A tryptophan on a helical face, with other aromatic rings beside it and charged side chains around the rim, was the landmark of this site on a DUF2383 domain-containing protein from Pseudoalteromonas. The binder was a nanobody (VHH). All structures and binding outcomes here came from a structure prediction model, and none was measured experimentally.

Target sequence: MVHLDQSQAKRDKKIAKDILKLNRDAATFYKQAAEQVGDYNVRHVFINMAKIREQAQLSVYDVDENPDHSSIENTWLGTAIAWYAQAKSHFSNRPEQSMIIDLIEFEKKLLAKIKKAVSEARDPALKGALASITADIQMCIDQLSACKPANTRSHATQ

Starting nanobody: QVQLVESGGGSVQAGGSLRLSCAASGYTLGDKAVGWFRQAPGKEREGVAALSSGYSSTYYADSVKGRFTVSLDNAKNTVYLQMNSLKPEDTALYYCAADKGGFGALPDEDFYDYWGQGTQVTVSA

Modelled complex:
């Protein structure tokens, strides 16, 4: 019988809990943002991103889905969750194009941090779920990038 | 070409004050995240203070909260770190960093794209 020691199991459970909360907050952001954007193509991508992030929440192995109500840690994950909250509150007050550019850059950096978490996880089911989440996020980043005006999709016409 | 240049470092006795400056060229700071980081000898670099005027947010590490203030002068394209009530444990090389993506005030250095070379702050007992 293989067992993980207590400290490894605790680390994996924390990673899973943090990623679940991250995806829940992201889905909430994209649902709300979709209601506020005027561009149909951008709205469609936001709706799709929300569905993907919601579905990724369901793919993470069985952990308590209730968010920790204690203070947000000074970690990259806690800061990223706070960013979705700040962006949500400021979305209607900023130009749509500026928000999309910031969002793409944020999602790219977030994806890099999630990939690092995959390399640190030891439970194969968690590693598999995290890898699936990264693939879905990359697809959404590509869709958001395709919505940029002027320089967007230059390779798509070839 | 983006450059961030820190200045204002130096030596001061405990309880004293210093103001660090970070002048940016090739990059407009006004709607982006700008952070101050520090690295003490033998330690990892840590986030100290950050601000994002585009998202109306600030961050301060618990160890400096109430003593340090980050601010931005848009006309000079310069961010400041006012450091009051300095302690020997504040001794470090202080770096300015900027995030082209406009994130909220972030303590994680991996979210910052541009970095200065640092300015030394030394606080004697």
């Amino acid at each position: 019988m293989v067992h993980l020691d207590q400290s490894q199991a605790k680390r994996d459970k924390k990673i899973a809990k943090d990623i679940l909360k991250l995806n829940r907050d992201a889905a909430t952001f994209y649902k709300q943002a979709a209601e506020q954007v005027g561009d149909y193509n951008v709205r469609h991508v936001f709706i799709n991103m929300a569905k993907i992030r919601e579905q990724a929440q369901l793919s993470v192995y069985d952990v308590d889905e209730n968010p920790d109500h204690s203070s947000i840690e000074n970690t990259w994950l806690g800061t990223a969750i706070a960013w979705y909250a700040q962006a949500k509150s400021h979305f209607s007050n900023r130009p749509e194009q500026s928000m999309i550019i910031d969002l793409i850059e944020f999602e790219k950096k977030l994806l890099a941090k999630i990939k690092k978490a995959v390399s640190e996880a030891r439970d194969p089911a968690l590693k598999g779920a995290l890898a699936s989440i990264t693939a879905d996020i990359q697809m959404c980043i590509d869709q958001l990038s395709a919505c940029k005006p002027a320089n967007t999709r230059s390779h798509a016409t070839q | 070409q983006v450059q961030l240049v820190e200045s204002g470092g130096g030596s001061v006795q405990a309880g004293g004050s210093l103001r660090l400056s970070c002048a940016a060229s090739g990059y407009t700071l006004g709607d982006k995240a700008v952070g101050w980081f520090r690295q003490a000898p033998g330690k990892e670099r840590e986030g100290v203070a950050a601000l994002s005027s585009g998202y109306s947010s600030t961050y301060y590490a618990d160890s400096v909260k109430g003593r340090f203030t980050v601010s931005l002068d848009n006309a000079k394209n310069t961010v400041y770190l006012q450091m009051n009530s300095l302690k020997p444990e504040d001794t470090a090389l202080y770096y300015c960093a900027a995030d082209k993506g406009g994130f909220g005030a972030l303590p994680d250095e991996d979210f910052y794209d541009y970095w200065g070379q640092g300015t030394q702050v030394t606080v004697s007992a």

Numbering runs sequentially along each chain, without an antibody scheme. At the start, CDR3 of the binder laid F103 against that tryptophan, target W83, and F111 against target W76 and F106, while its aspartates paired with target K109 and K113. From CDR2, binder Y55 reached the region around target Q86 and H90. In each round a script made substitutions in the best design so far, called the parent.

Round 1 tried G54→Y/S57→G/G102→A/A105→L. The original residues only grazed the target: G54 at R94, S57 at Q86, G102 at W83 and D102, and A105 at T79. Predicted affinity was far lower, and the model could not place the variant with confidence. Three small residues had grown at once, so crowding or lost backbone freedom may have been responsible.

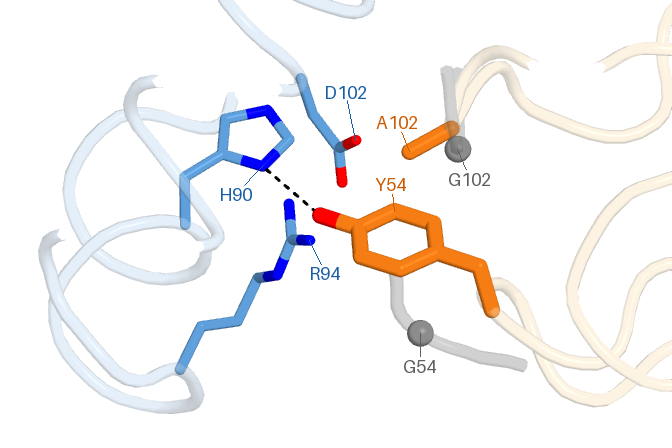
G54→Y and G102→A near target H90, R94 and D102, with old side chains gray, new ones orange and target residues blue. In every panel, a dashed line is a polar contact in that particular model; the text counts only contacts that most of the models share.

Round 2 made K32→A/G101→L/G104→P. In CDR1, K32 had no lasting contact, while in CDR3, G101 brushed target D102 and E105 and G104 brushed target W83 and Q86. The set was predicted to strengthen binding and became the parent. In a shifted pose, L101 packed against target W83, D102 and F106 and made a backbone hydrogen bond to W83, and P104 rested on target T79 and A82. Binder D99 lost its salt bridge to target K109. Replacing two glycines plausibly added buried surface and stiffened the loop, though no substitution was tested alone.

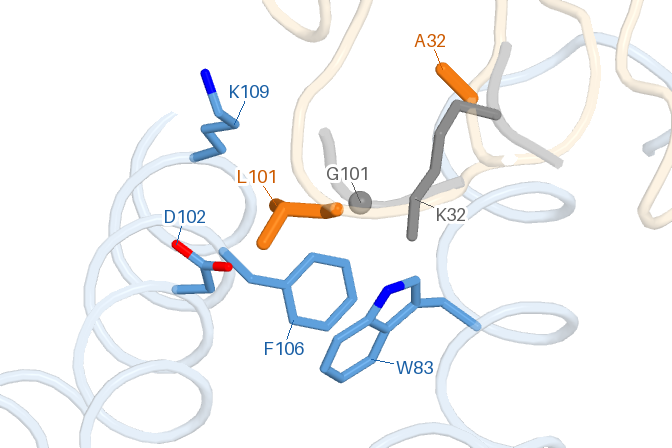
G101→L and K32→A with target W83, D102, F106 and K109, the two binders superimposed.

In round 3, D110→Y/F111→Y changed an aspartate paired with target K113 and a phenylalanine lying against target W76, T79, L110 and K113. This was predicted to destabilize the complex severely, and no reliable pose emerged. Losing the charge pair could explain it, as could pushing a hydroxyl into a largely nonpolar contact.

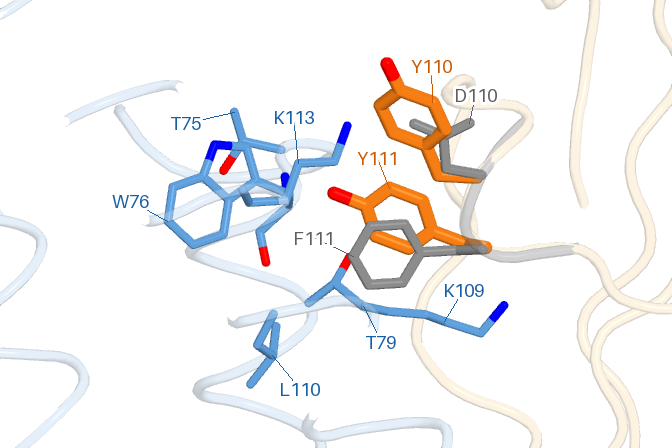
F111→Y and D110→Y overlaid on the parent's pose, near target W76, T79, K109 and K113.

Round 4 brought S56→G/K100→R. Binder S56 made no steady contact, and K100 formed a salt bridge with target E105. The variant was superior by the score, so both substitutions were carried forward. R100 paired with target D102 instead, and neighboring L101 gained packing on target E105 and K109 while giving up its packing on W83. Arginine's longer reach may have reseated the loop, but a contribution from the glycine could not be excluded.

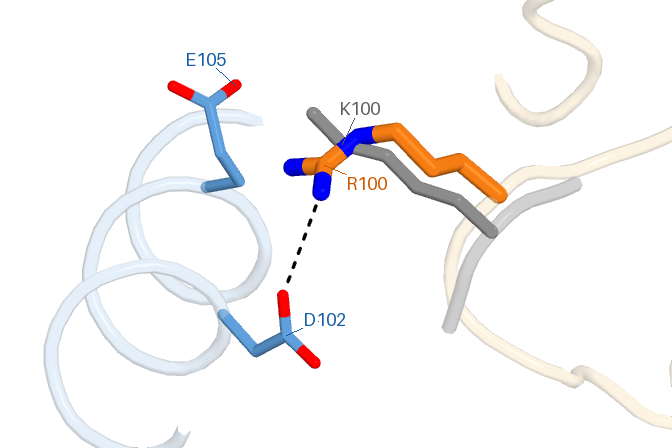
K100→R beside target D102 and E105.

Round 5 combined Y55→W/Y59→L/D108→E/F111→Y. In CDR2, Y55 had touched target A82 and Q86, and Y59 target N74. In CDR3, D108 had paired with target K113, and F111 had covered target W76, T79 and K113. Binding was predicted to weaken sharply, leaving no trustworthy arrangement to inspect. With four contacts altered together, the cause stayed open.

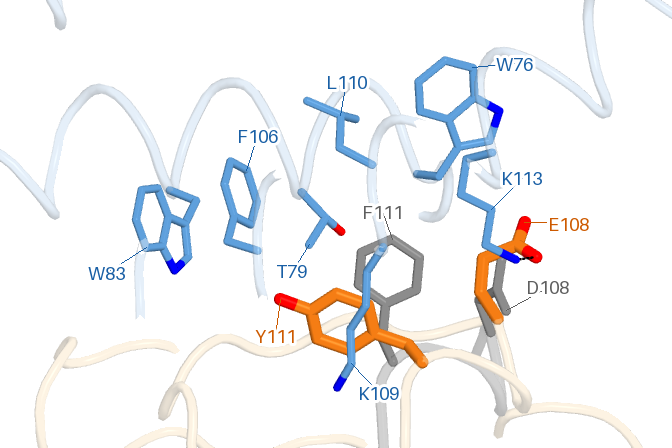
F111→Y and D108→E among target W76, T79, F106 and K113.

Round 6 tested L101→R/D110→Y/F111→R. Binder L101 had lain against target D102, E105, F106 and K109, D110 had bonded to target K109 and K113, and F111 had sat on target W76. Predicted affinity was much lower, and the placement was uncertain. Although target acids lay near binder position 101, two arginines were probably poor replacements for hydrophobic packing close to the target's lysines.

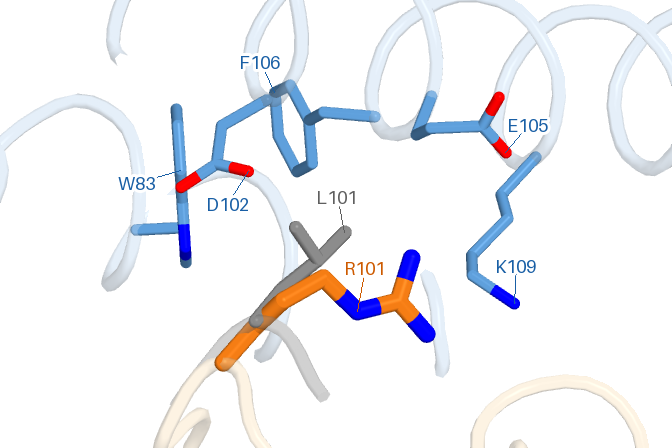
L101→R overlaid on the parent's pose, with target W83, D102, E105, F106 and K109.

Round 7 introduced G54→R/L101→G/L106→F. Binder G54 had no stable partner, L101 had the contacts just described, and L106 touched target N74 and T79. The result was inferior by the score. The pose moved, with R54 pairing with target D102 and the new phenylalanine reaching target L22, W76 and F106. However, G101 barely reached target D102, and binder R100 lost its salt bridge. Those losses may have outweighed the new hydrophobic contact.

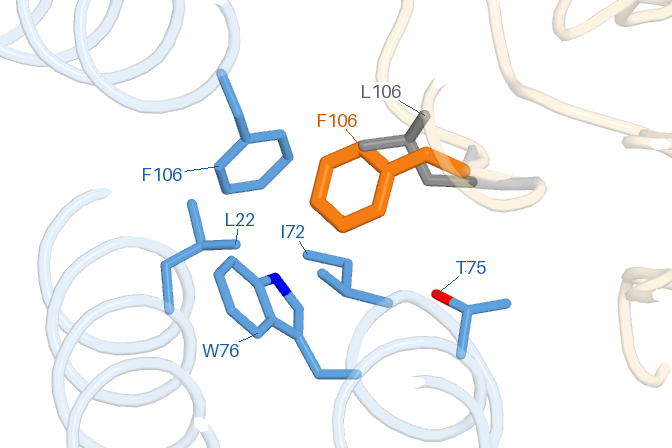
L106→F near target L22, W76 and F106, the two binders superimposed.

For round 8 the substitutions were R100→Y/L101→H/F103→L/D108→Q. R100 and D108 had paired with target D102 and K113 respectively, while L101 and F103 had shared target F106 and K109, with F103 also on target T79 and W83. The set was predicted to destabilize the complex greatly and gave no dependable pose. Removing two salt bridges while reshaping the central packing was likely too disruptive.

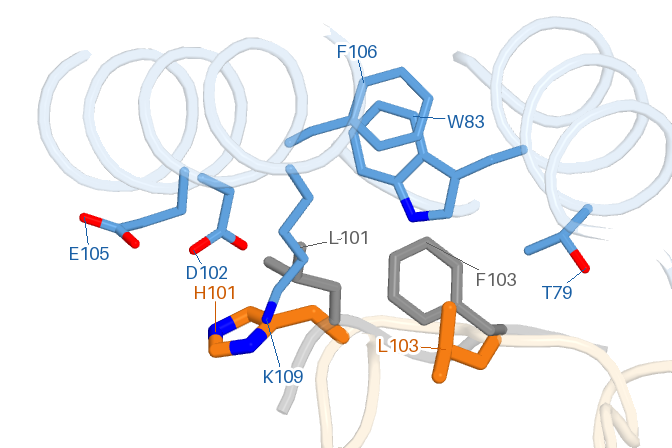
L101→H and F103→L overlaid on the parent's pose, near target W83, D102, F106 and K109.

Round 9 applied R100→P/P104→I/L106→A/D110→E. Binder R100 and D110 had held salt bridges to target D102 and K113, and P104 and L106 had both touched target T79. The variant was far inferior by the score, with its docking unresolved. Adding one proline and removing another could have changed the path of CDR3.

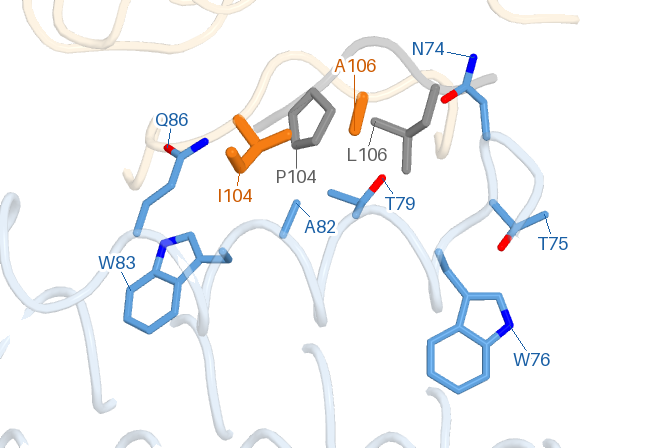
P104→I and L106→A beside target N74, T79, A82 and W83.

Round 10 made G30→S/S53→P/L106→P. Of the old residues, only L106 had steady contacts, with target N74 and T79. Predicted affinity was far lower, and the model settled on no convincing pose. Prolines restrict the backbone, and the loops may not have accommodated them in this sequence context.

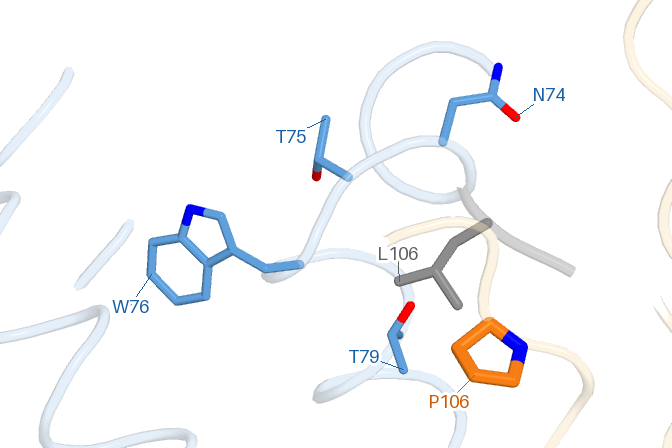
L106→P with target N74, T75, W76 and T79.

Round 11 tried R100→K/F103→Y/P107→S. R100 had paired with target D102, F103 had packed against target T79, W83, F106 and K109, and P107 against target N74. These changes were predicted to weaken binding substantially. K100 returned to target E105, Y103 kept the ring's contacts except target K109, and S107 only skimmed target N74. Binder L101 and D110 also lost contacts with target K109, suggesting that the loop had loosened around that lysine.

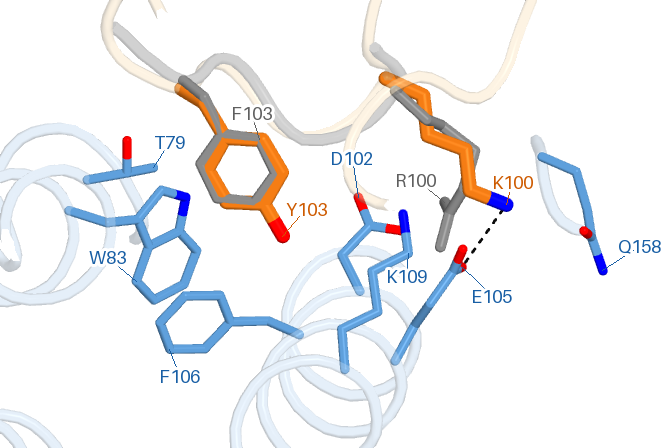
F103→Y and R100→K among target W83, D102, E105, F106 and K109.

In round 12, S53→P/L106→P/E109→P replaced the leucine on target N74 and T79 and two binder residues without lasting contacts. The complex was predicted to be strongly destabilized, and its geometry was unclear. Three added prolines may have overconstrained the loops of this parent.

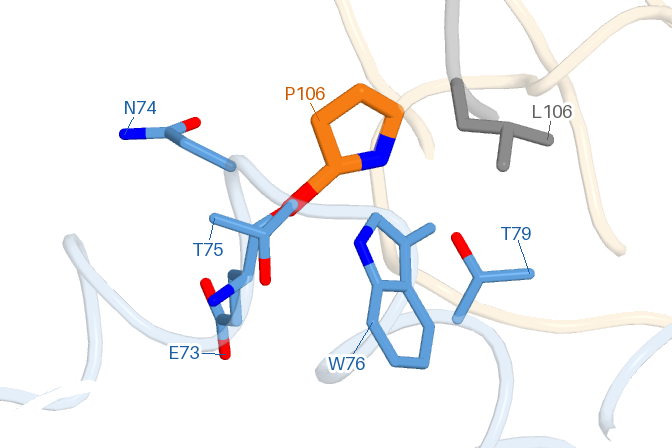
L106→P near target E73, N74, W76 and T79.

Round 13 used Y59→T/F103→L/D108→Y/F111→L. Y59 had touched target N74, D108 had paired with target K113, and F103 and F111 had covered target W83 and W76 respectively. Predicted affinity came out much lower, without a credible pose. Leucine is hydrophobic but lacks a ring's broad face, which may have mattered alongside the lost charge.

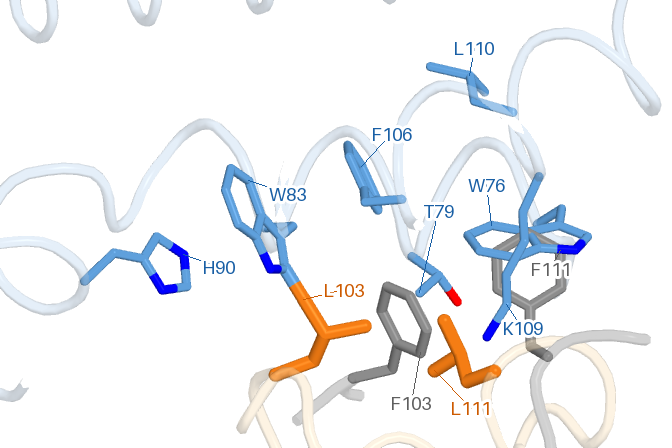
F111→L and F103→L with target W76, W83, F106 and L110.

Round 14 made G30→S/S53→P/D99→A/L106→P. Binder L106 had rested on target N74 and T79, and the other three had no steady contacts. Predicted affinity was higher, and this variant replaced the round 4 design as parent. The pose shifted, putting P106 against target L22, W76 and F106, while P53 just grazed target W83. Binder Y59 gained target T75 and W76, and Y55 gained target H90, although R100 lost its salt bridge.

Round 10 had made the same changes to the same parent except for D99→A, so that substitution made the difference in this background. Since A99 had no steady target contact, the effect was presumably indirect. Removing a charge at the base of CDR3 may have let the proline-containing loop settle differently.

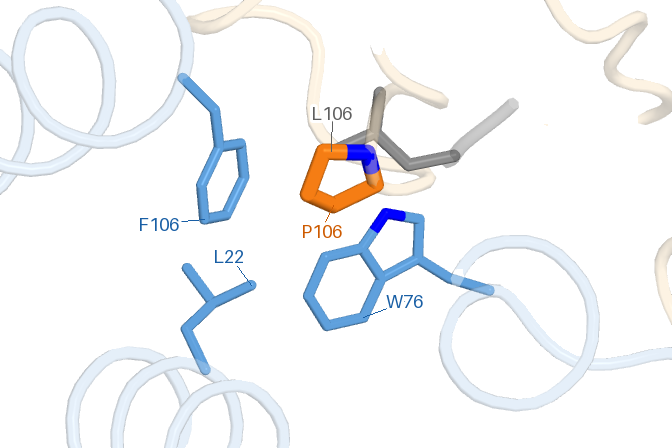
L106→P with target L22, W76 and F106, the two binders superimposed.

Round 15 tested P107→M/F111→L. P107 had only brushed target W76, whereas F111 had been nestled among target L22, F106, K109, L110 and K113. The pair was far inferior by the score. M107 found no stable partner, L111 kept only target F106 and K109, and as the pose moved, binder Y55 left target Q86 and H90. The leucine probably underfilled the ring's space, though losing the proline may also have counted.

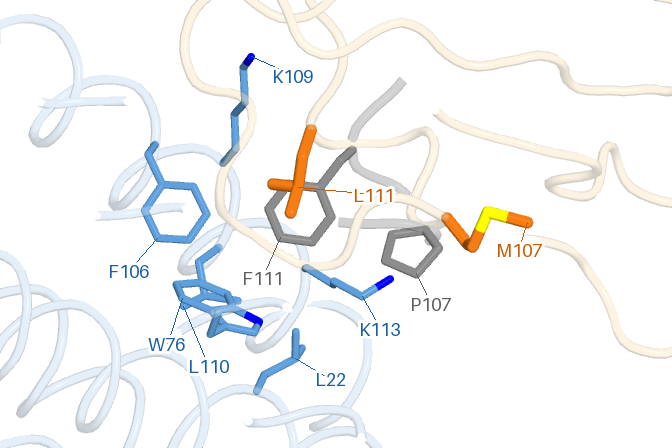
F111→L and P107→M among target L22, W76, F106, K109, L110 and K113.

Round 16 tried F103→W/P106→A. In the parent, F103 was surrounded by target F29, W76, A80, W83, L103 and F106, and P106 lay on target L22, W76 and F106. Binding was predicted to weaken greatly. In an altered pose, W103 touched target T79, W83, F106 and K109, A106 barely met target T79, and binder Y59 lost much of its packing. Tryptophan may have been too large for the pocket, and alanine too small for the adjoining patch.

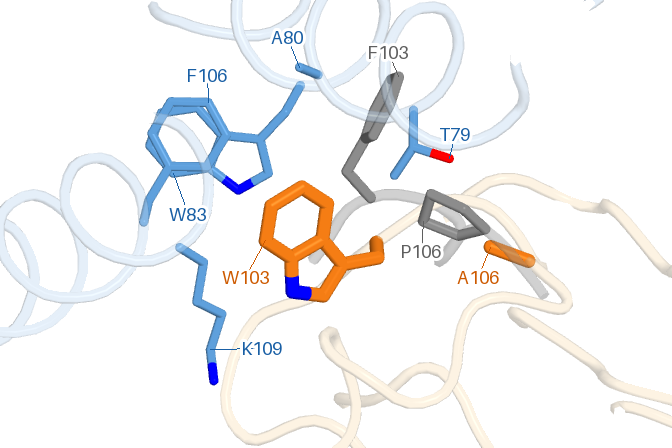
F103→W and P106→A near target T79, A80, W83 and F106, the two binders superimposed.

Round 17 restored three starting residues with R100→K/L101→G/P106→L. R100 had skimmed target K109, L101 had packed against target E105, F106 and K109, and P106 had occupied the patch by target L22. The reversions were predicted to destabilize the complex heavily. The pose shifted, K100 and G101 made only glancing contacts, and L106 sat on target T79. Losing hydrophobic contact on both sides of binder F103 was a likely cause.

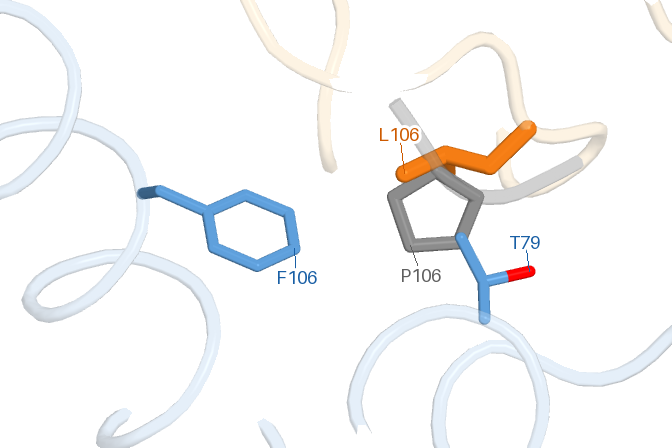
P106→L beside target T79 and F106, the two binders superimposed.

Round 18 made R100→S/D113→T, where R100 had lightly touched target K109 and D113 had formed a salt bridge with it. Predicted affinity was far lower. S100 hydrogen bonded to that lysine, but T113 had no steady contact, and binder Y55 and Y59 lost some packing. A neutral hydrogen bond apparently could not stand in for the charge pair.

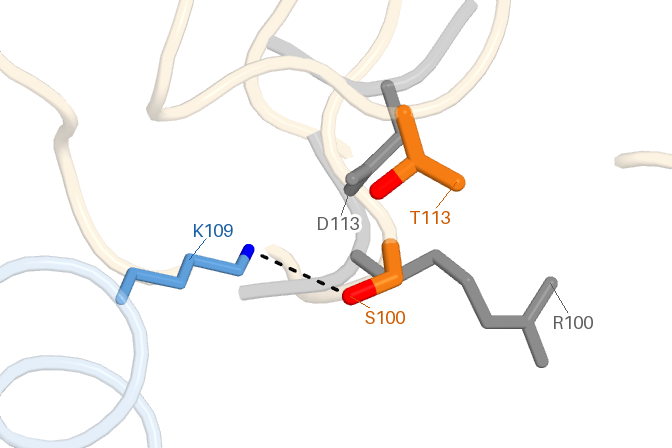
R100→S and D113→T around target K109.

The best design overall came from round 14 and was far superior to the start by the score. It carried G30→S/K32→A/S53→P/S56→G/D99→A/K100→R/G101→L/G104→P/L106→P.

Final nanobody: QVQLVESGGGSVQAGGSLRLSCAASGYTLSDAAVGWFRQAPGKEREGVAALSPGYGSTYYADSVKGRFTVSLDNAKNTVYLQMNSLKPEDTALYYCAAARLGFPAPPDEDFYDYWGQGTQVTVSA

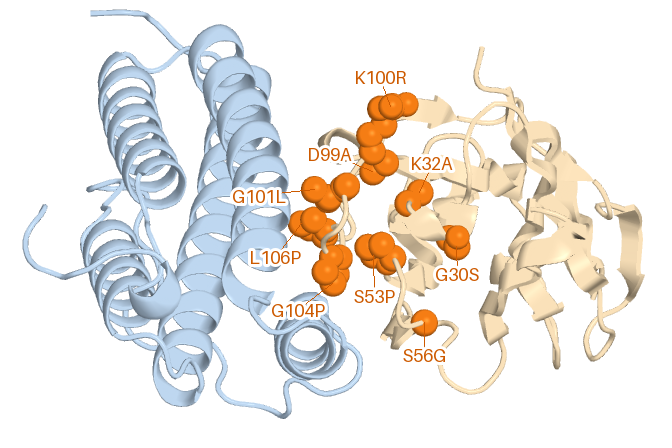
The whole final complex, with the target pale blue, the binder pale orange and side chains that differ from the start as orange spheres.

For this target, the predictions favored a hydrophobic CDR3 built around two phenylalanines: binder F103 in the pocket lined by target F29, W76, W83 and F106, and binder F111 against target L22, F106 and L110. Around them, they favored leucine at binder position 101, proline at 104, and proline at 106 when accompanied by alanine at 99. At the rim, the preferred design kept aspartates at binder positions 108, 110 and 113 facing the target's lysines K109, K113 and K116. In CDR2, binder Y55 lay over target W83, Q86, A87 and H90, and binder Y59 along target N74 to W76.

The predictions disfavored variants that shrank, enlarged or added polarity to either phenylalanine, replaced binder L101, or altered the rim aspartates, even to glutamate. Those substitutions always came with others, so each is a caution rather than a proven rule. Loop prolines depended on context: the same pair was predicted to weaken or strengthen binding according to a single residue that made no steady contact with the target.